# Side-chain changes in a minibinder against an archaeal HAD-superfamily hydrolase

The target is a HAD-superfamily hydrolase (subfamily IA, variant 1) from Archaeoglobaceae.

Target sequence: MELVVFDMDGTIIEFNLPIEEIKRKIGVQRRILEEILKSERREELLKTLESYEIEAAKNSKLYPHFKDFLSFLEENYVVTALYTRNSRKSVEIVLEKHDLSFDYVFTREKDIKPSPKPIVKLMEKKGLKREDAVMIGDFYFDYLTAKNCGIPFWMVLNSRNEIFLKEYEIKPDLIFRNYRELLSSLKL

Starting binder: MTKEEVFEKFSKEKIDNMFEFFKEVYRDTDGKGLSDEELYEKFIKAAMKNPDAIESNSLRADY

Backbone model:
Amino acid sequence: MELVVFDMDGTIIEFNLPIEEIKRKIGVQRRILEEILKSERREELLKTLESYEIEAAKNSKLYPHFKDFLSFLEENYVVTALYTRNSRKSVEIVLEKHDLSFDYVFTREKDIKPSPKPIVKLMEKKGLKREDAVMIGDFYFDYLTAKNCGIPFWMVLNSRNEIFLKEYEIKPDLIFRNYRELLSSLKL
Amino acid sequence: MTKEEVFEKFSKEKIDNMFEFFKEVYRDTDGKGLSDEELYEKFIKAAMKNPDAIESNSLRADY
């Protein structure tokens, strides 16, 4: 393992975005970002979306033992990346609040999951094979991003996403409930 | 929860959105050529068993 790519919301921090309120405020029904990007009011609506994301970032809660896991990766010379559909400003707030650092950070302003582009480009730059990298996430877009990259998917299991294993037939290469469990399994 | 309770709990619009997400994910994860009718039956059973999880995951599709 030479590269680990993390999702942010629901993977390293608890999910706390007020999605229904955002949809009501912006006036969209299904997919917020996709509907905003097609709108003539795109700039205004992205600013509104960003305001909710910033507030959520200020109130974010880091998952227990994630910093221990991140330190383990750094001690073993593993490249770390964050890949999120969230805004750069929100990511910067989360990283500062929790004193986190990643080697690479990909936010929605340039690349949007499930695009494999930033990860494939990074792997090519580093001379990495599919077996050398892993995507860690908690949601469908993370699985699809890993599939599009041709890399393993490790899923952090919770009460909301267990259904993906049972009803949606998603098959992660590894399942873990928390970063202490994951760290223990890697150290053996 | 019964099928009737699912339709009482969720608006038609929300049901339609949840089903479209269920269909999208199912087909991206190796759908076996099930018809929309067969997928709808599968979706309704899942909603009856795990209504809050079905709703939560459809809402998060952006993140």

All structures and binding changes described here are computational predictions, not laboratory measurements.

## 1. Phe22Val

Phe22, in the binder's second helix, rests against target Tyr168. Phe22Val is predicted to render the binder far less potent than the starting design, which remains the current lead. The variant cannot be placed reliably on the target, possibly because valine is too short to replace the aromatic contact.

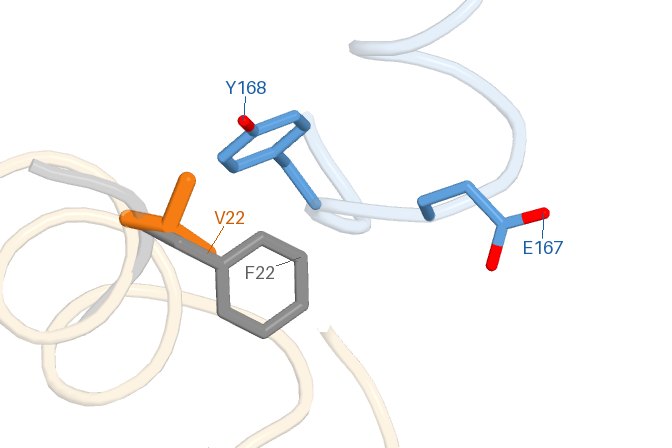
Phe22Val overlaid on the earlier pose, with the old side chain gray, the new one orange, and target Glu167 and Tyr168 blue. Here and below, any dashes link polar atoms that lie close in one sampled model; the discussion ignores those that don't recur across predictions.

## 2. Ala61Phe

Ala61, in the binder's fourth helix, only grazes target Arg31, Phe139 and Phe141. The computed verdict on Ala61Phe is a severely impaired binder. No dependable binding pose emerges, which suggests that the site lacks room for a ring.

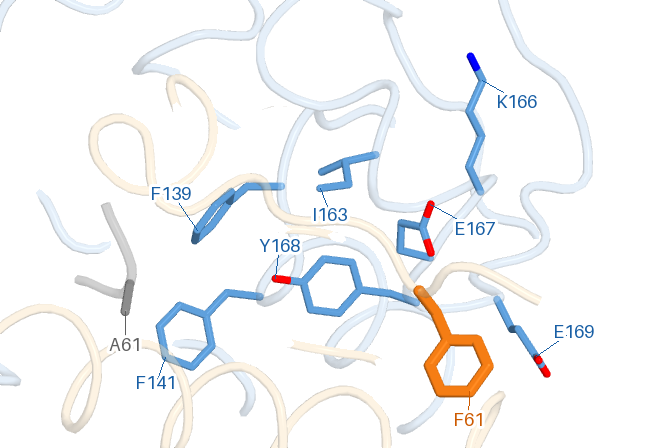
Ala61Phe overlaid on the earlier pose, with target residues including Phe139, Phe141 and Tyr168.

## 3. Ala61Ile

Ala61Ile puts a branched aliphatic side chain in place of the same lightly touching alanine. Relative to the current lead, predicted binding deteriorates sharply. The pose is again uncertain, so bulk, rather than aromaticity, is the likely problem.

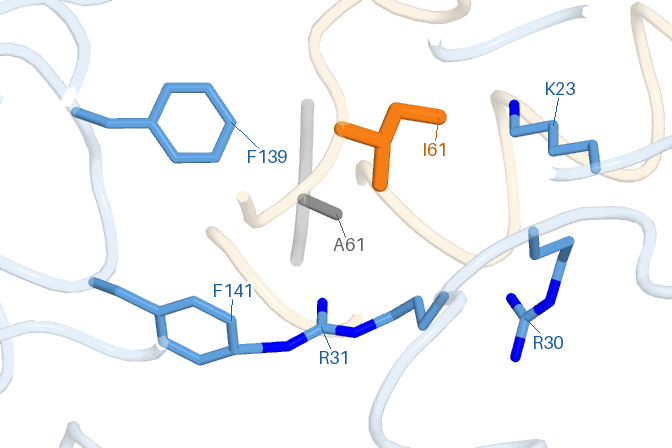
Ala61Ile with target Lys23, Arg30, Arg31, Phe139 and Phe141.

## 4. Asp30Gly

Asp30, in the loop after the binder's second helix, has no stable contact with the target. Asp30Gly renders the binder far more potent in the prediction, and this design becomes the current lead.

Gly30 makes no stable contact either. Elsewhere, binder Glu13, Glu24 and Val25 gain packing against target Gln29, Tyr140 and Ile170, respectively, while other contacts lapse, including a hydrogen bond from binder Thr29 to the backbone of target Tyr168. Glycine allows unusual backbone angles and may let the adjoining helix settle better.

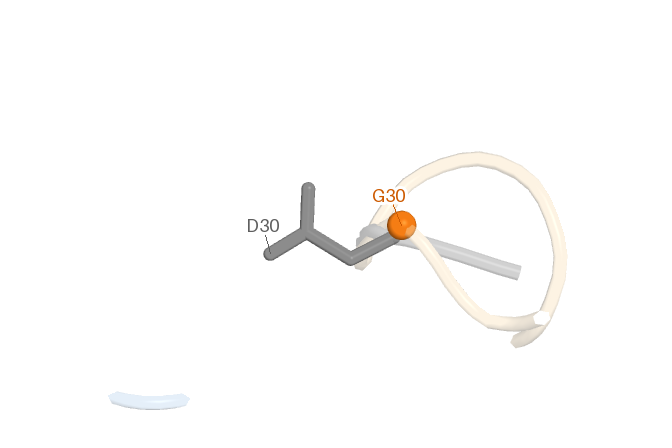
Asp30Gly, with no target residue near enough to draw.

## 5. Ile54Arg + Arg60Tyr

Both changes lie in the binder's fourth helix. Ile54 touches target Ile163, while Arg60 forms a salt bridge with target Asp138, hydrogen-bonds to the Asp9 backbone and lies against Phe15 and Phe139. The modelled verdict on the pair is a greatly impaired binder.

Arg54 makes polar contacts with target Glu167 and Tyr168, and Tyr60 keeps only packing, against target Phe15, Ile19 and Arg160. Binder Phe21 loses target Phe164 and Tyr168. Disturbed aromatic packing may contribute, but neither change can be blamed alone.

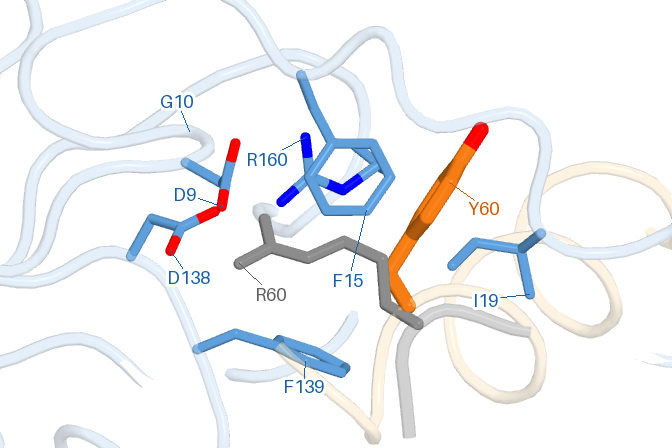
Arg60Tyr with target residues including Phe15, Ile19, Asp138 and Arg160.

## 6. Lys42Asn

Lys42, in the binder's third helix, forms a salt bridge with target Glu169. With Lys42Asn, expected binding falls far below that of the current lead. The shorter, neutral asparagine finds no steady partner, and binder Phe21 parts from target Phe164. Either the lost charge or the wider rearrangement could be responsible.

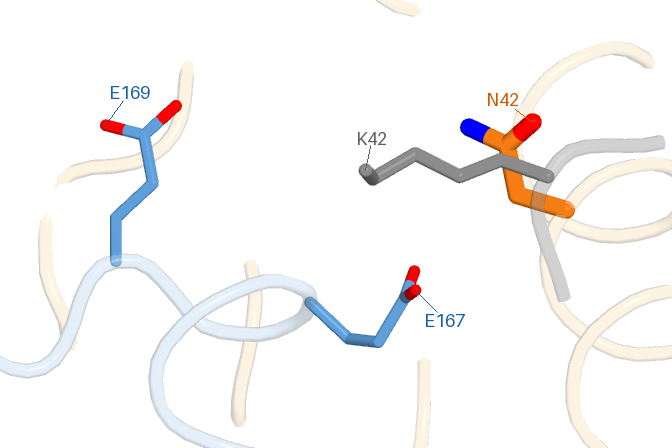
Lys42Asn with target Glu167 and Glu169.

## 7. Thr29Lys + Leu59Phe

Binder loop residue Thr29 sits against target Tyr143 and Ile170, and Leu59, in the fourth helix, against target Ile19 and Glu20. Together, the changes are predicted to make the binder much less potent.

Lys29 gains a salt bridge with target Glu169 and hydrogen bonds to the nearby backbone, but leaves both former partners. Phe59 retains only target Glu20. The new polar contacts may not repay the lost hydrophobic packing, although the two changes are not separated.

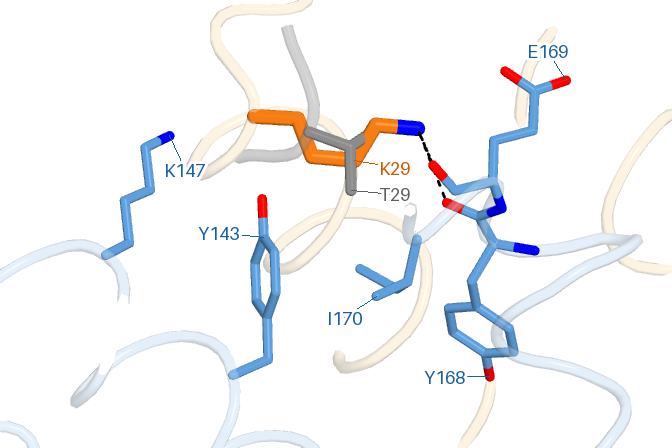
Thr29Lys with target Tyr143, Lys147, Tyr168, Glu169 and Ile170.

## 8. Tyr26Met

Tyr26, in the binder's second helix, has no lasting target contact. The computed verdict on Tyr26Met is an improved binder, which becomes the current lead.

Met26 reaches target Tyr168, perhaps because a flexible chain fits where a rigid ring cannot, and binder Thr29 regains its hydrogen bond to that residue's backbone. The salt bridge from binder Lys42 to target Glu169 disappears, so its loss alone probably does not explain design 6.

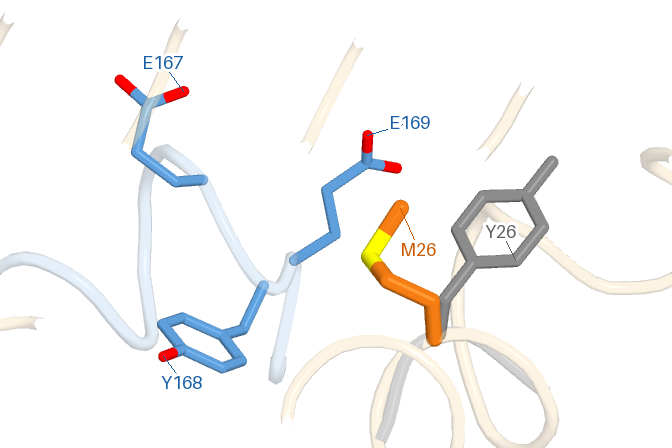
Tyr26Met with target Glu167, Tyr168 and Glu169.

## 9. Arg60Thr

Binder Arg60 now pairs with target Asp7 and Asp138, and still contacts Asp9, Phe15 and Phe139. With Arg60Thr, predicted binding deteriorates greatly relative to the current lead. Thr60 touches only target Phe15, and binder Phe21 again loses target Phe164 and Tyr168. Losing aromatic packing on top of the salt bridges is a plausible cause.

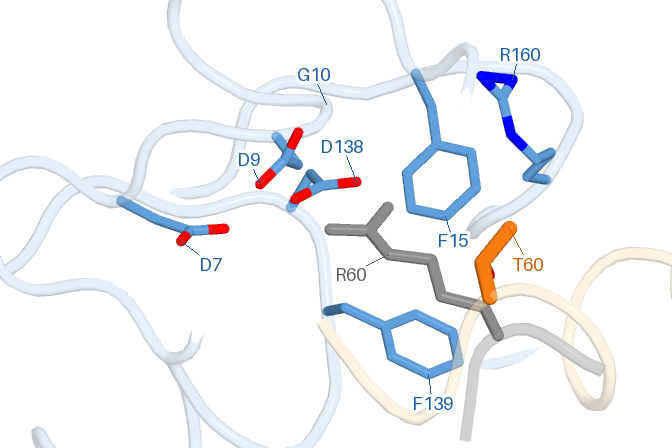
Arg60Thr with target residues including Asp7, Phe15, Asp138 and Phe139.

## 10. Asp28His + Ile54Val

Asp28, at the end of the binder's second helix, hydrogen-bonds to target Tyr140 and forms a salt bridge with Lys147. Binder Ile54 now only brushes target Ile163 and Tyr168. The two changes render the binder more potent in the prediction, and both pass into the current lead.

His28 keeps the bond to target Tyr140, packs against Leu144 and holds Lys147 through a backbone hydrogen bond. Val54 stays peripheral, and binder Met26 adds contact with target Glu169. The extra packing may explain the gain, but neither change is tested alone.

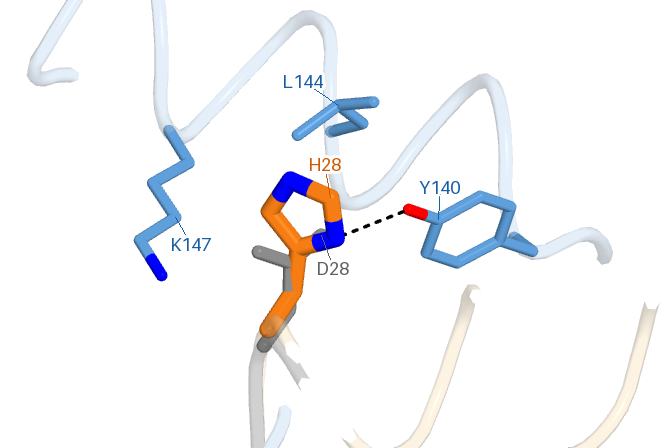
Asp28His with target Tyr140, Leu144 and Lys147.

## 11. Arg60Pro

Arg60Pro removes the binder side chain that engages target Asp7, Asp9, Asp138, Phe15 and Phe139. The modelled verdict is a strongly impaired binder. Pro60 touches both phenylalanines but makes none of the polar contacts, and binder Asn57 loses target Phe139. Proline lacks a backbone NH and may distort the fourth helix.

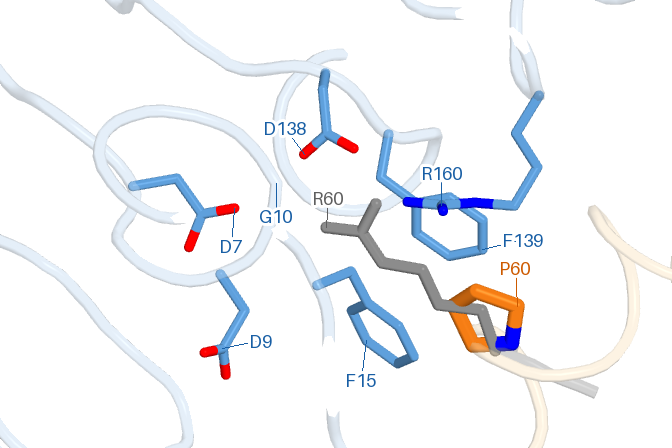
Arg60Pro with target residues including Asp7, Phe15, Asp138 and Phe139.

## 12. Arg60Val

Arg60Val replaces the same arginine, with its salt bridges and aromatic neighbors, by a small hydrophobic residue. Predicted binding persists essentially unchanged, and the current lead is kept.

Val60 packs against target Phe15, Phe139 and Arg160, and binder Tyr63 gains a backbone hydrogen bond with target Leu33. The salt bridges thus appear replaceable, perhaps provided that the helix and the contact with both phenylalanines survive.

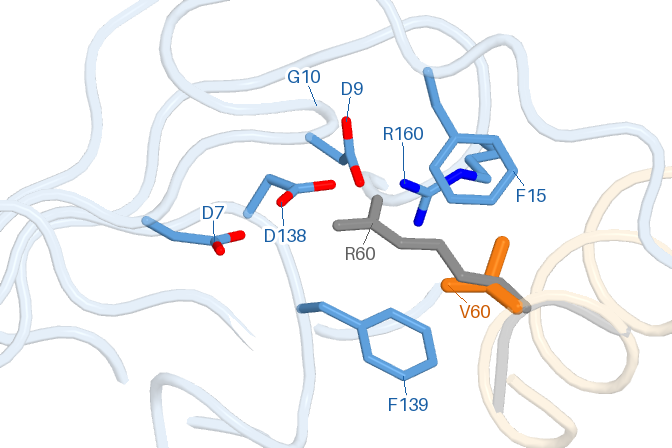
Arg60Val with target residues including Phe15, Phe139 and Arg160.

## 13. His28Asn

Binder His28 contacts target Tyr140, Leu144 and Lys147. His28Asn is expected to leave the binder about equally potent and is not carried forward. Asn28 preserves both hydrogen bonds but loses target Leu144, which suggests that this packing contributes little.

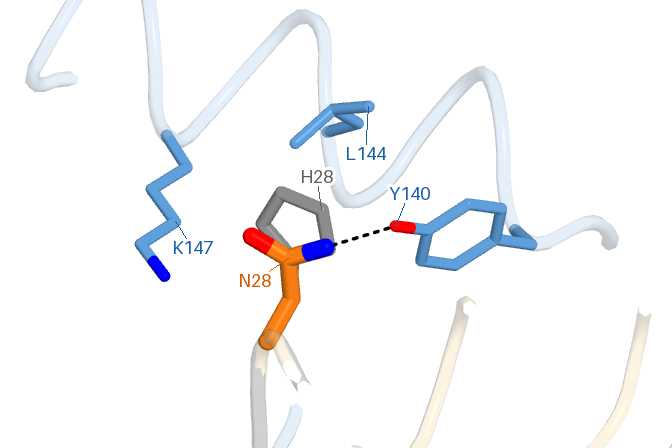
His28Asn with target Tyr140, Leu144 and Lys147.

## 14. Val25Leu + Ala61Leu

Val25, in the binder's second helix, nestles among target Tyr140, Tyr168 and Ile170, while binder Ala61 now rests on target Phe139. The computed verdict on this pair is a much weaker binder.

Leu25 adds contact with target Phe164, and Leu61 with target Tyr140 and Phe141, so more contact need not mean a better fit. Crowding at position 61 would agree with designs 2 and 3, though Leu25 may share the blame.

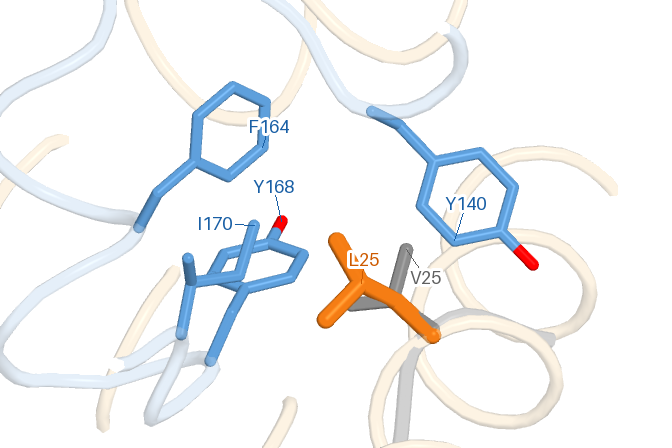
Val25Leu with target Tyr140, Phe164, Tyr168 and Ile170.

## 15. Asn17Thr + Glu20Tyr

In the binder's second helix, Asn17 lies against target Arg30, which binder Glu20 only skims. With both changes, modelled binding stays about level with the current lead, which is retained. Thr17 hydrogen-bonds to target Gln29 while Tyr20 takes over the packing against target Arg30, apparently an even trade.

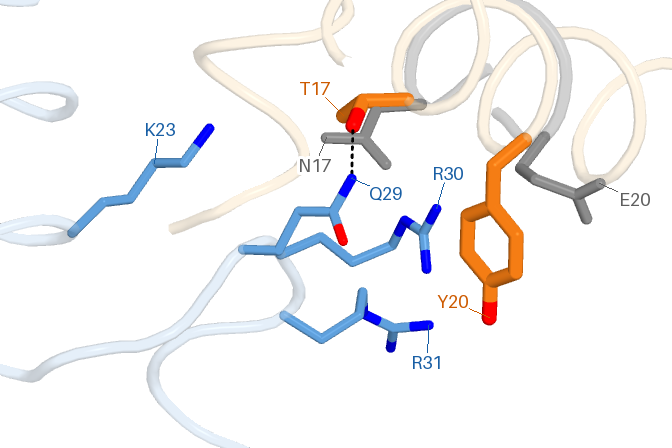
Asn17Thr + Glu20Tyr with target Lys23, Gln29, Arg30 and Arg31.

## 16. Leu59Val

Binder Leu59 leans on target Ile19 and Glu20. Leu59Val is predicted to make the binder neither appreciably more nor less potent, and leucine stays. Val59 reaches the same residues, so a smaller aliphatic side chain seems sufficient.

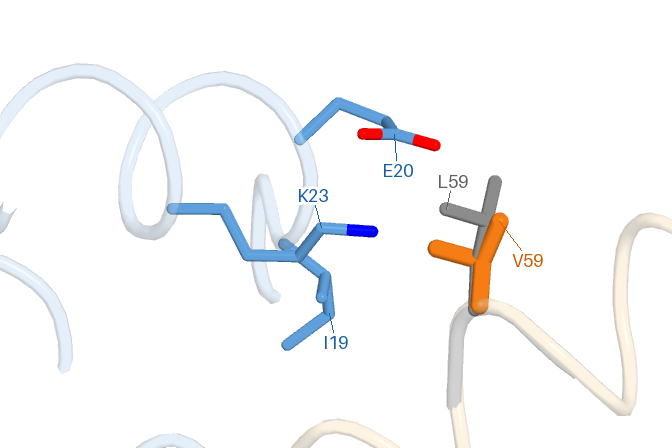
Leu59Val with target Ile19, Glu20 and Lys23.

## Best design and target preferences

Design 10 is the best overall. It carries Tyr26Met + Asp28His + Asp30Gly + Ile54Val and is predicted to bind far better than the starting design.

Final binder: MTKEEVFEKFSKEKIDNMFEFFKEVMRHTGGKGLSDEELYEKFIKAAMKNPDAVESNSLRADY

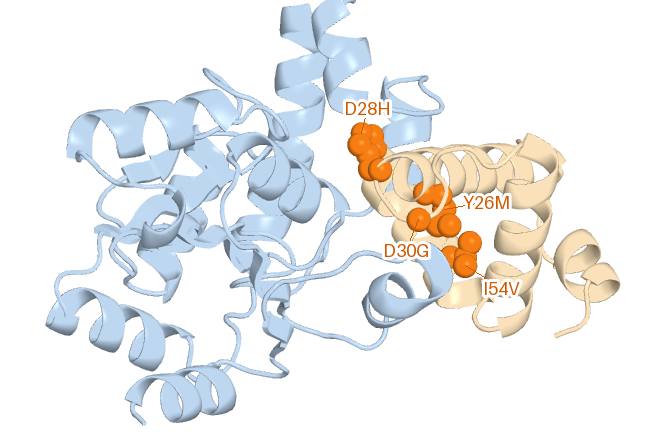
The final complex, with the target pale blue, the binder pale orange and side chains that differ from the start as orange spheres.

The predictions favor a second helix that covers the target's aromatic patch of Phe139, Tyr140, Phe164 and Tyr168 with hydrophobic side chains: Phe21, Phe22, Val25 and a flexible Met26. Histidine or asparagine at binder position 28 supplies a hydrogen bond to target Tyr140, and glycine is preferred to aspartate at loop position 30.

In the binder's fourth helix, they favor leucine or valine at 59, arginine or valine at 60 against target Phe15 and Phe139, and a small alanine at 61. Binder Asp62 and Tyr63 also make extensive contacts, although neither is varied here.

The changes to avoid are added bulk at 61, threonine or proline at 60, valine at 22 and asparagine at 42. Ile54Arg + Arg60Tyr and Thr29Lys + Leu59Phe are disfavored as pairs, both gaining polar contacts at the expense of existing hydrophobic packing.